An antibody approaching this site has to solve a mixed chemical problem. Acidic and basic side chains lie close together on a set of strands, flanked by exposed aromatic rings and by loops that offer backbone groups for hydrogen bonding. Charge, shape and polarity all have to be matched at once.

The target is RNase P subunit RPR2 from Halobacteria, possibly a single domain of it: MVRHDTATCPDCDSLLWFGTKSEGNGWAVYYECTACGFERRAGRIAMADVDDRDAVWERAEGMGEQF

The starting binder is an antibody Fv: VH: QVQLQESGPGLVKPSETLSLTCTVSGGSVSSDDYNWGWIRQPPGKGLEWIGSIHSSRYTRYNPSLKSRVTISVDTSKNQFSLKMNSMTAADTAVYYCARQEYRIVGGLPFFGRNVFPYWGQGTLVTVSS VL: QSALTQPPSVSGAPGQRVAISCTGSSANIGAGKDVHWYQQLPRTAPKLLIYGDDERPSGVPDRFSGSQSGTSASLVITGLQPEDEADYFCQSKDSEENAWVFGTGTKVTVL

Backbone model:
């Protein structure tokens, strides 16, 4: 996982960490608070919707707006 | 390069409180990148996570132990500590301190990691009259 | 306390293949949580062997491999050597208990 620059945990205000896990023909995106253990599936990225790994990363990080 | 060293008594009487300290060198207990954990292993048995503390002072405990466990940090000494109340013979174990990491250097940027790559040498605590 | 289930022991002759299972539940391995593996030599601290289901830290030989499927994980040792005689533990996260869980441990004996 990688620490987000701005997204904070709704339960404790620590910065969130996010990562991806393979899921079918894409990736599930998870956000987690390493302090209190809050976790949320933030969304999914389909392989067909991205050109490369940098785009997957950028979209996963962008999902931090929902926190 | 980070090193962890447990210190504390090797013998505790039943019903008394265990107090252990982990001294950290080559790194900082104040770093937001890590949690600091306690893990125990009864002789000849498996590993049991006791709890972890974040630099924000948030603590997480094994639900089976949380009623009698307190973990704390002393940033001035670069140490973190374990207190466990009401010790019994079942609590006889080797106690390890460990650094918990969420990213391993050289890992893929998209894979989350919740690992214990750095451990102290362990200290045996015996609960006996 | 919750634990991941492992066989108590496995054995093999030098050069053989052994496999160690780690059985969890829908709350941990089955929820897509990573599985890590530790090797513990006698009277030493555990050492990280495999992380993120199948990744090897620098310095771990490629005869050690990990995999995950469904609610279970597996550690495989090929080309078994005498120095591989140790205890092996899996680890994951239990989402329902918000807790780190270890496996029950497996002793590997080299015959």
């Amino acid at each position: 996982m990688v620490r987000h620059d701005t997204a904070t945990c709704p339960d404790c205000d620590s910065l969130l960490w996010f990562g991806t896990k393979s899921e079918g023909n894409g990736w599930a995106v998870y956000y987690e608070c390493t302090a209190c253990g809050f976790e949320r599936r933030a969304g999914r990225i389909a392989m067909a919707d991205v050109d490369d790994r940098d785009a997957v990363w950028e979209r996963a990080e962008g999902m931090g707006e929902q926190f | 390069q980070v090193q962890l060293q447990e210190s504390g008594p090797g013998l505790v009487k039943p019903s008394e409180t265990l107090s252990l300290t982990c001294t950290v060198s080559g790194g900082s207990v104040s770093s937001d990148d890590y949690n600091w954990g306690w893990i125990r292993q009864p002789p000849g048995k498996g590993l049991e996570w006791i709890g972890s503390i974040h630099s924000s002072r948030y603590t997480r405990y094994n639900p089976s132990l949380k009623s009698r466990v307190t973990i704390s940090v002393d940033t001035s000494k670069n140490q973190f500590s374990l207190k466990m109340n009401s010790m019994t013979a079942a609590d006889t174990a080797v106690y390890y301190c460990a650094r918990q990491e969420y990213r391993i250097v050289g890992g893929l940027p998209f894979f989350g990691r919740n690992v214990f790559p750095y451990w102290g040498q362990g200290t045996l605590v015996t609960v006996s009259s | 306390q919750s634990a991941l289930t492992q066989p108590p022991s496995v054995s093999g002759a030098p050069g053989q293949r052994v496999a160690i299972s780690c059985t969890g539940s829908s709350a941990n391995i089955g929820a897509g949580k990573d599985v890590h593996w530790y090797q513990q030599l006698p009277r030493t601290a555990p050492k990280l062997l495999i992380y993120g289901d199948d990744e090897r830290p620098s310095g771990v030989p490629d005869r050690f491999s990990g995999s995950q499927s469904g609610t279970s994980a597996s550690l495989v040792i090929t080309g078994l050597q005498p120095e591989d005689e140790a205890d092996y533990f899996c680890q994951s996260k239990d989402s329902e208990e918000n807790a780190w869980v270890f496996g029950t441990g497996t002793k590997v004996t080299v015959l």

Every structure here is a prediction, and every effect on binding is judged from how a model rates the interface, with nothing measured. Heavy and light chain residues carry the prefixes H: and L:, target residues carry none, and numbering runs sequentially along each chain.

At the outset, the heavy chain covers the Thr34–Cys36 loop, the N-terminus, and helical Arg53 and Trp57. The light chain pairs charges with Lys21, Glu32 and Glu39 on the strands.

The first design, H:L108F/H:F110E/H:F111D in CDR-H3, ranks higher than the start and becomes the current lead. H:Phe110 lay against Arg53 and Trp57; glutamate still reaches Trp57, adds Thr20 and forms a salt bridge with Arg53. H:Phe108 also rests against Arg53, where leucine made no lasting contact, while H:Asp111 gives up a faint touch on Met1 and Thr20. An acid and a ring are both natural partners for arginine, but no single substitution can be credited.

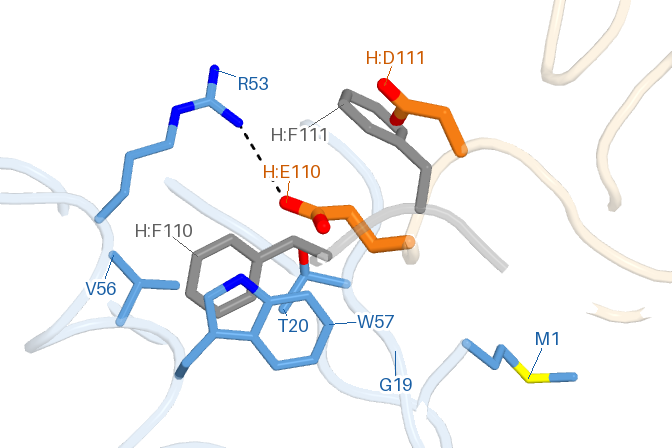
H:F110E and H:F111D near Met1, Thr20, Arg53 and Trp57, with old side chains in gray, new ones in orange and target residues in blue. In every panel, a dashed line is a polar contact in that particular model; some don't hold up in repeat predictions, and the text doesn't count them.

H:G112F, in the same loop, ranks far lower and is set aside. The glycine only grazes Met1, and with phenylalanine the model cannot place the binder reliably. The loop may need glycine's flexibility or small size here.

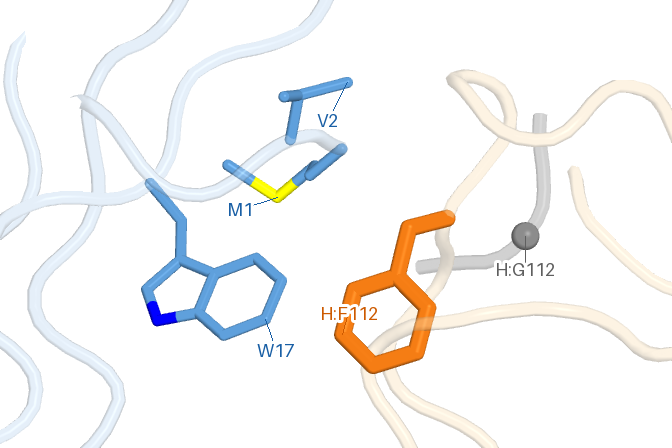
H:G112F with Met1, Val2 and Trp17.

With H:Y102R/H:R103N, also in CDR-H3, the design underperforms badly in silico. H:Tyr102 makes a backbone hydrogen bond with Met1 and lays its ring among Met1, Trp17 and Thr34, whereas H:Arg103 just skims the N-terminus. The variant's placement is uncertain. Losing the ring is the likelier cause, though the two changes are not separated.

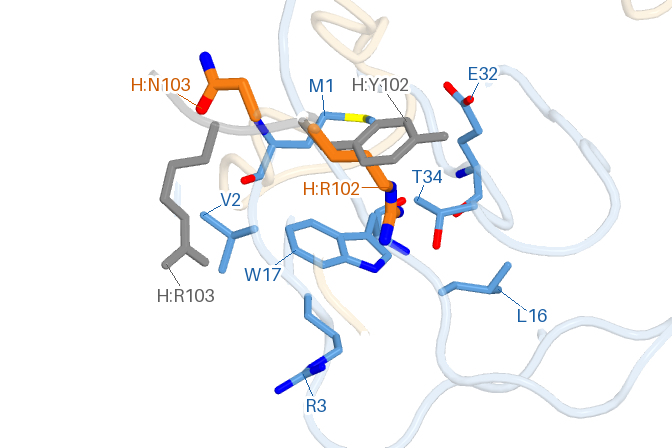
H:Y102R/H:R103N overlaid on the earlier pose, near Met1, Arg3, Trp17 and Thr34.

H:D32G/H:Y58R/H:Y102I ranks lower than the current lead and is dropped. H:Asp32 in CDR-H1 is only marginally in contact with Arg3 and Trp17, but H:Tyr58 in CDR-H2 covers Cys12, Ala35 and Cys36, and H:Tyr102 is lost again. No dependable pose emerges. The flat tyrosine rings plausibly suit these largely nonpolar patches better than their replacements do.

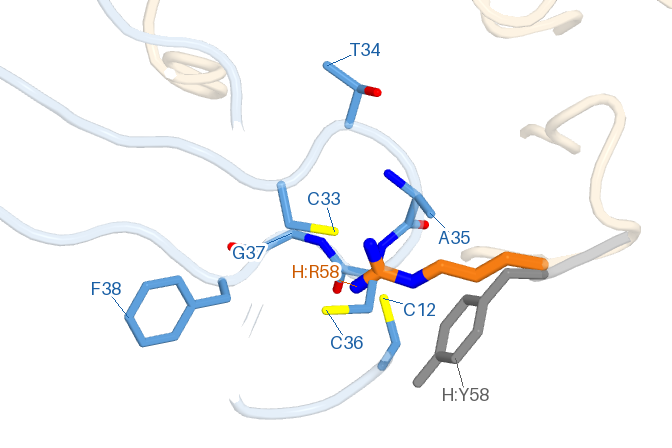
H:Y58R overlaid on the earlier pose, beside Cys12, Ala35 and Cys36.

In CDR-L1, L:G32L outperforms the current lead in silico and replaces it. Glycine hardly reaches Lys21, while leucine settles against both Lys21 and Tyr30. A lysine's hydrocarbon stem and a tyrosine ring offer nonpolar surface even on a charged face, and covering it probably accounts for the gain.

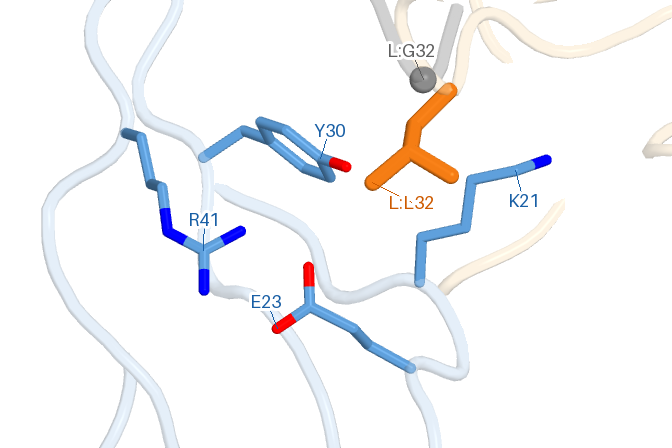
L:G32L among Lys21, Glu23, Tyr30 and Arg41.

H:D32Y ranks lower, so the aspartate stays. Tyrosine makes more contact, leaning on Arg3 and hydrogen bonding to the Leu15 backbone, but H:His54 loses its packing against Thr34. Removing a negative charge near Arg3, or disturbing the neighboring loop, may cost more than the new contacts return.

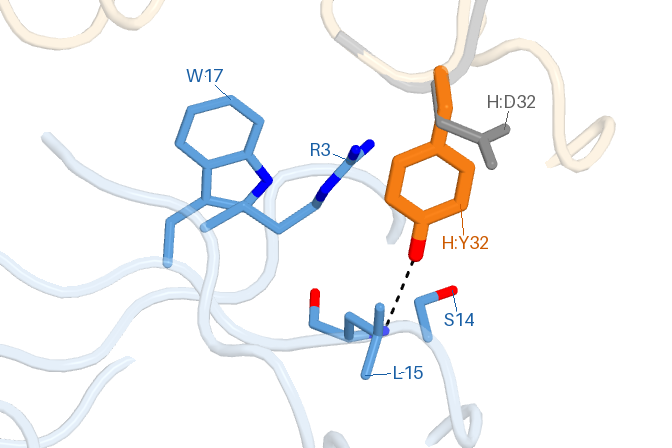
H:D32Y with Arg3, Ser14, Leu15 and Trp17.

Back in CDR-H3, H:R113L ranks far below the current lead. The arginine lies against Met1, and the leucine variant has no trustworthy placement. Leucine could suit a methionine neighbor, so that contact alone explains little; arginine's reach, or its charge near Glu32, may be what matters.

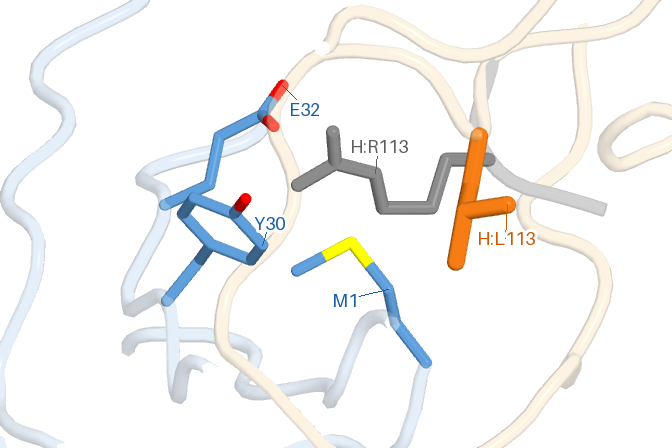
H:R113L overlaid on the earlier pose, near Met1, Tyr30 and Glu32.

One position along, H:N114Y ranks higher and is carried forward. Asparagine only brushes Glu32, whereas tyrosine contacts Met1 and Glu32 and hydrogen bonds to the latter. H:Arg113 now also meets Tyr30 and forms a salt bridge with Glu32. The longer side chain seems to organize this region well enough to offset losses elsewhere, including the H:Asp33 salt bridge to Arg3.

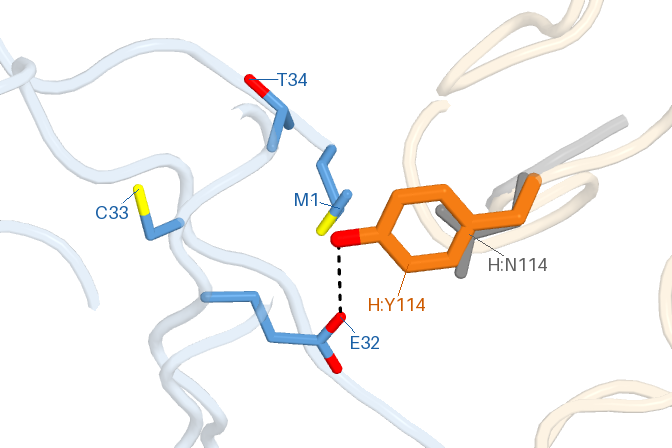
H:N114Y with Met1, Glu32, Cys33 and Thr34.

The CDR-H2 substitution H:S56I underperforms by a wide margin in silico. Serine lightly touches Ala35, and isoleucine holds no contact with the target. Although some contacts appear elsewhere, H:His54 loses its hydrogen bond to Thr34 and H:Tyr58 slips off Cys36. The branched side chain may distort the loop that presents them.

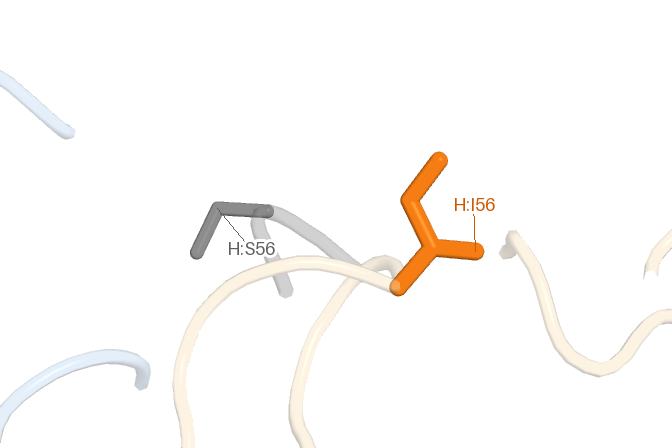
H:S56I, with the old binder overlaid on the new pose and no target residue close enough to draw.

L:K33N in CDR-L1 ranks about level with the current lead, which is retained. Lysine forms salt bridges with Glu32 and Glu39, while asparagine only skirts Lys21 and Glu39, and H:His54 also lets go of Thr34. The contacts do not explain the tie, though exposed salt bridges often contribute little because water competes for both partners.

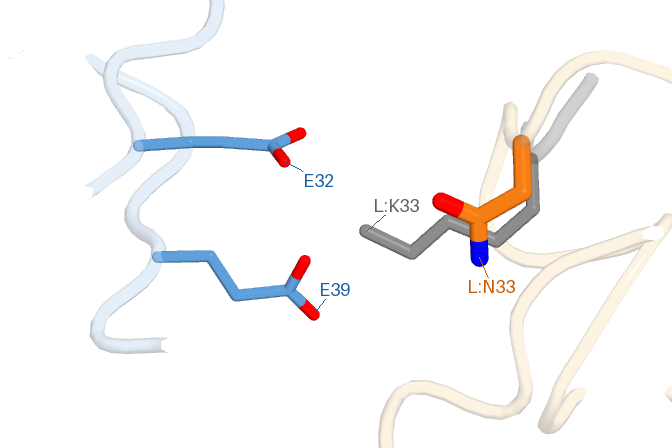
L:K33N with Glu32 and Glu39.

The combination H:G112F/L:A31V/L:N98R ranks lower and is not kept. H:Phe112 finds no partner on the target, and L:Val31 in CDR-L1 gains contact with Tyr30. In CDR-L3, L:Arg98 trades asparagine's hydrogen bond to the Cys36 backbone for a salt bridge with Asp11 and contact with Gly37 and Phe38. H:Tyr102 loses its backbone bond to Met1. Given its earlier result alone, H:G112F is the main suspect.

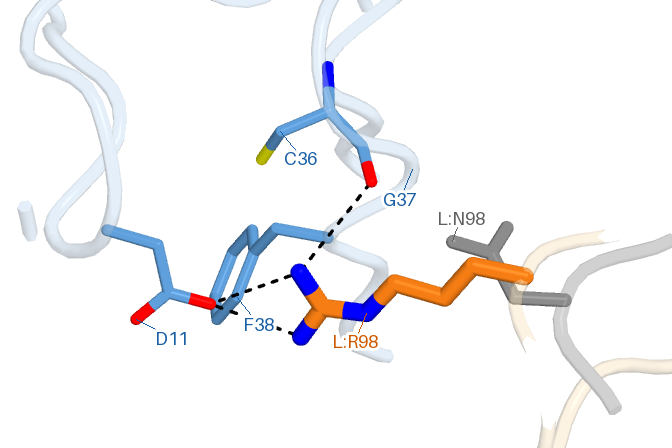
L:N98R with Asp11, Cys36, Gly37 and Phe38.

H:D32E/L:W100Y outperforms the current lead in silico and takes its place. By now H:Asp32 forms a salt bridge with Arg3, which glutamate preserves with a longer reach. Neither ring at L:100 in CDR-L3 holds on to the target. L:Leu32 regains Tyr30 and L:Lys93 bonds to the Gly37 backbone, while H:Arg113 loses Tyr30 and Glu32. The benefit may be indirect and cannot be assigned to either substitution.

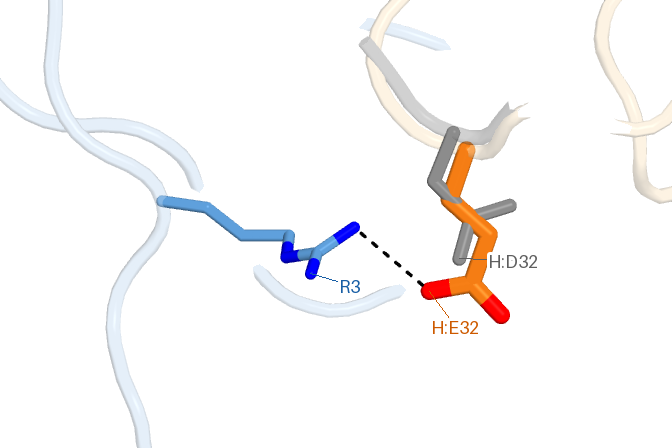
H:D32E beside Arg3.

Made alone, L:A31V ranks higher and joins the current lead. Alanine grazes Tyr30, and valine makes similarly faint contact with Lys21, Ser22 and Glu23. The clearer changes lie elsewhere: H:Arg113 recovers Tyr30 and Glu32 and escapes the like charge of Lys21, and H:Arg60 bonds to the Ala35 backbone. Valine probably adjusts how the binder sits, and a substitution from a rejected combination can evidently still be useful.

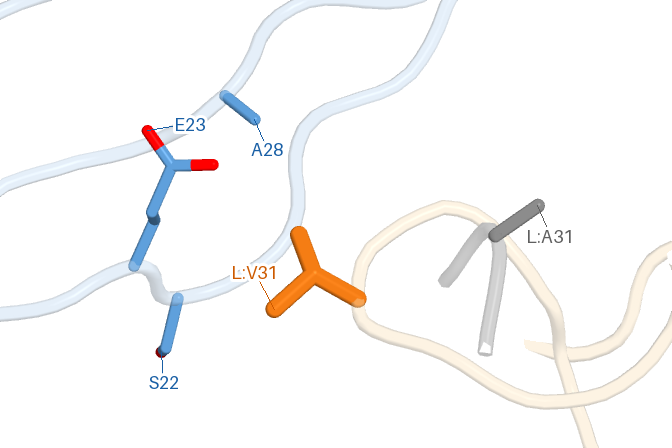
L:A31V near Ser22, Glu23 and Ala28, with the old binder overlaid on the new pose.

H:R60M/L:N98M ranks far lower, leaving the current lead unchanged. H:Arg60 in CDR-H2 hydrogen bonds to the Ala35 backbone and lies along Cys36 and Gly37, and L:Asn98 bonds to the Cys36 backbone. The model is unsure where the variant binds. Methionine side chains cannot donate hydrogen bonds, so the pair likely leaves this loop's backbone unsatisfied.

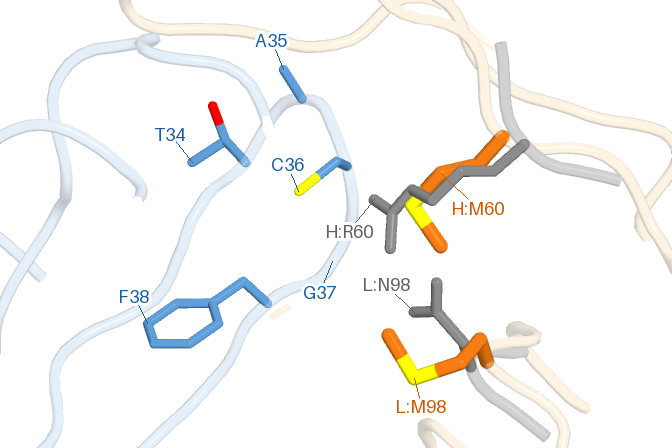
H:R60M/L:N98M along the stretch from Thr34 to Phe38.

For H:F108D/L:S95Q, the result is a much lower rank. H:Phe108 by now only grazes Arg53, and aspartate makes no lasting contact despite its complementary charge. In CDR-L3, L:Ser95 hydrogen bonds to Glu39, which glutamine scarcely engages, and L:Lys33 loses its hold on Glu39 and Lys21. The longer amide may crowd this polar network, though either substitution could be responsible.

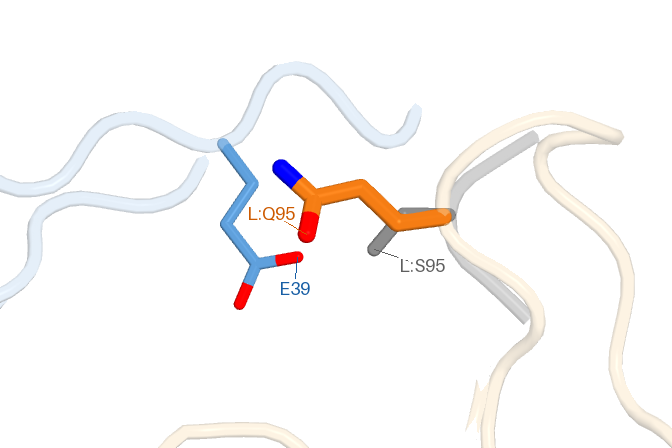
L:S95Q beside Glu39.

The best design overall carries H:D32E/H:L108F/H:F110E/H:F111D/H:N114Y and L:A31V/L:G32L/L:W100Y. It ranks far higher than the start, and its interface is predicted with confidence.

Its sequence is: VH: QVQLQESGPGLVKPSETLSLTCTVSGGSVSSEDYNWGWIRQPPGKGLEWIGSIHSSRYTRYNPSLKSRVTISVDTSKNQFSLKMNSMTAADTAVYYCARQEYRIVGGFPEDGRYVFPYWGQGTLVTVSS VL: QSALTQPPSVSGAPGQRVAISCTGSSANIGVLKDVHWYQQLPRTAPKLLIYGDDERPSGVPDRFSGSQSGTSASLVITGLQPEDEADYFCQSKDSEENAYVFGTGTKVTVL

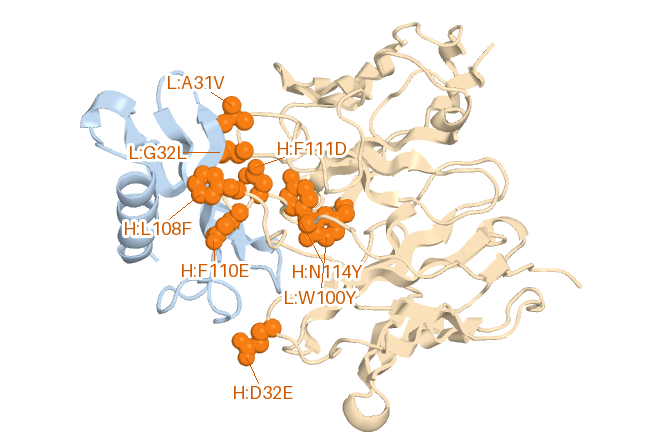
The whole final complex, with the target in pale blue, the binder in pale orange and side chains that differ from the start as orange spheres.

For this target, the predictions favor a firm hold on the Thr34–Gly37 loop, with hydrogen bonding side chains at H:Asn35, H:His54, H:Arg60 and L:Asn98 and rings at H:Tyr58 and H:Tyr102. On the strands, they favor long, basic H:Arg113 by Met1, Tyr30 and Glu32, and nonpolar L:Val31 and L:Leu32, the leucine resting on Tyr30 and Arg41. L:Lys93 and small, polar L:Ser95 meet Glu39, L:Asp34 and L:Asp53 meet Lys21, and the charge at L:33 appears dispensable. An acid at H:32 suits Arg3, and H:Pro109 covers Trp57. H:Glu110 and H:Tyr114 arrive in higher-ranking designs, although neither is among the main final contacts.

The predictions disfavor bulk at H:Ser56 and H:Gly112, a ring at H:32, leucine at H:113, and combinations that strip away the interface tyrosines or the hydrogen bonds to the target's loop. A new contact seems worthwhile only when these anchors stay in place.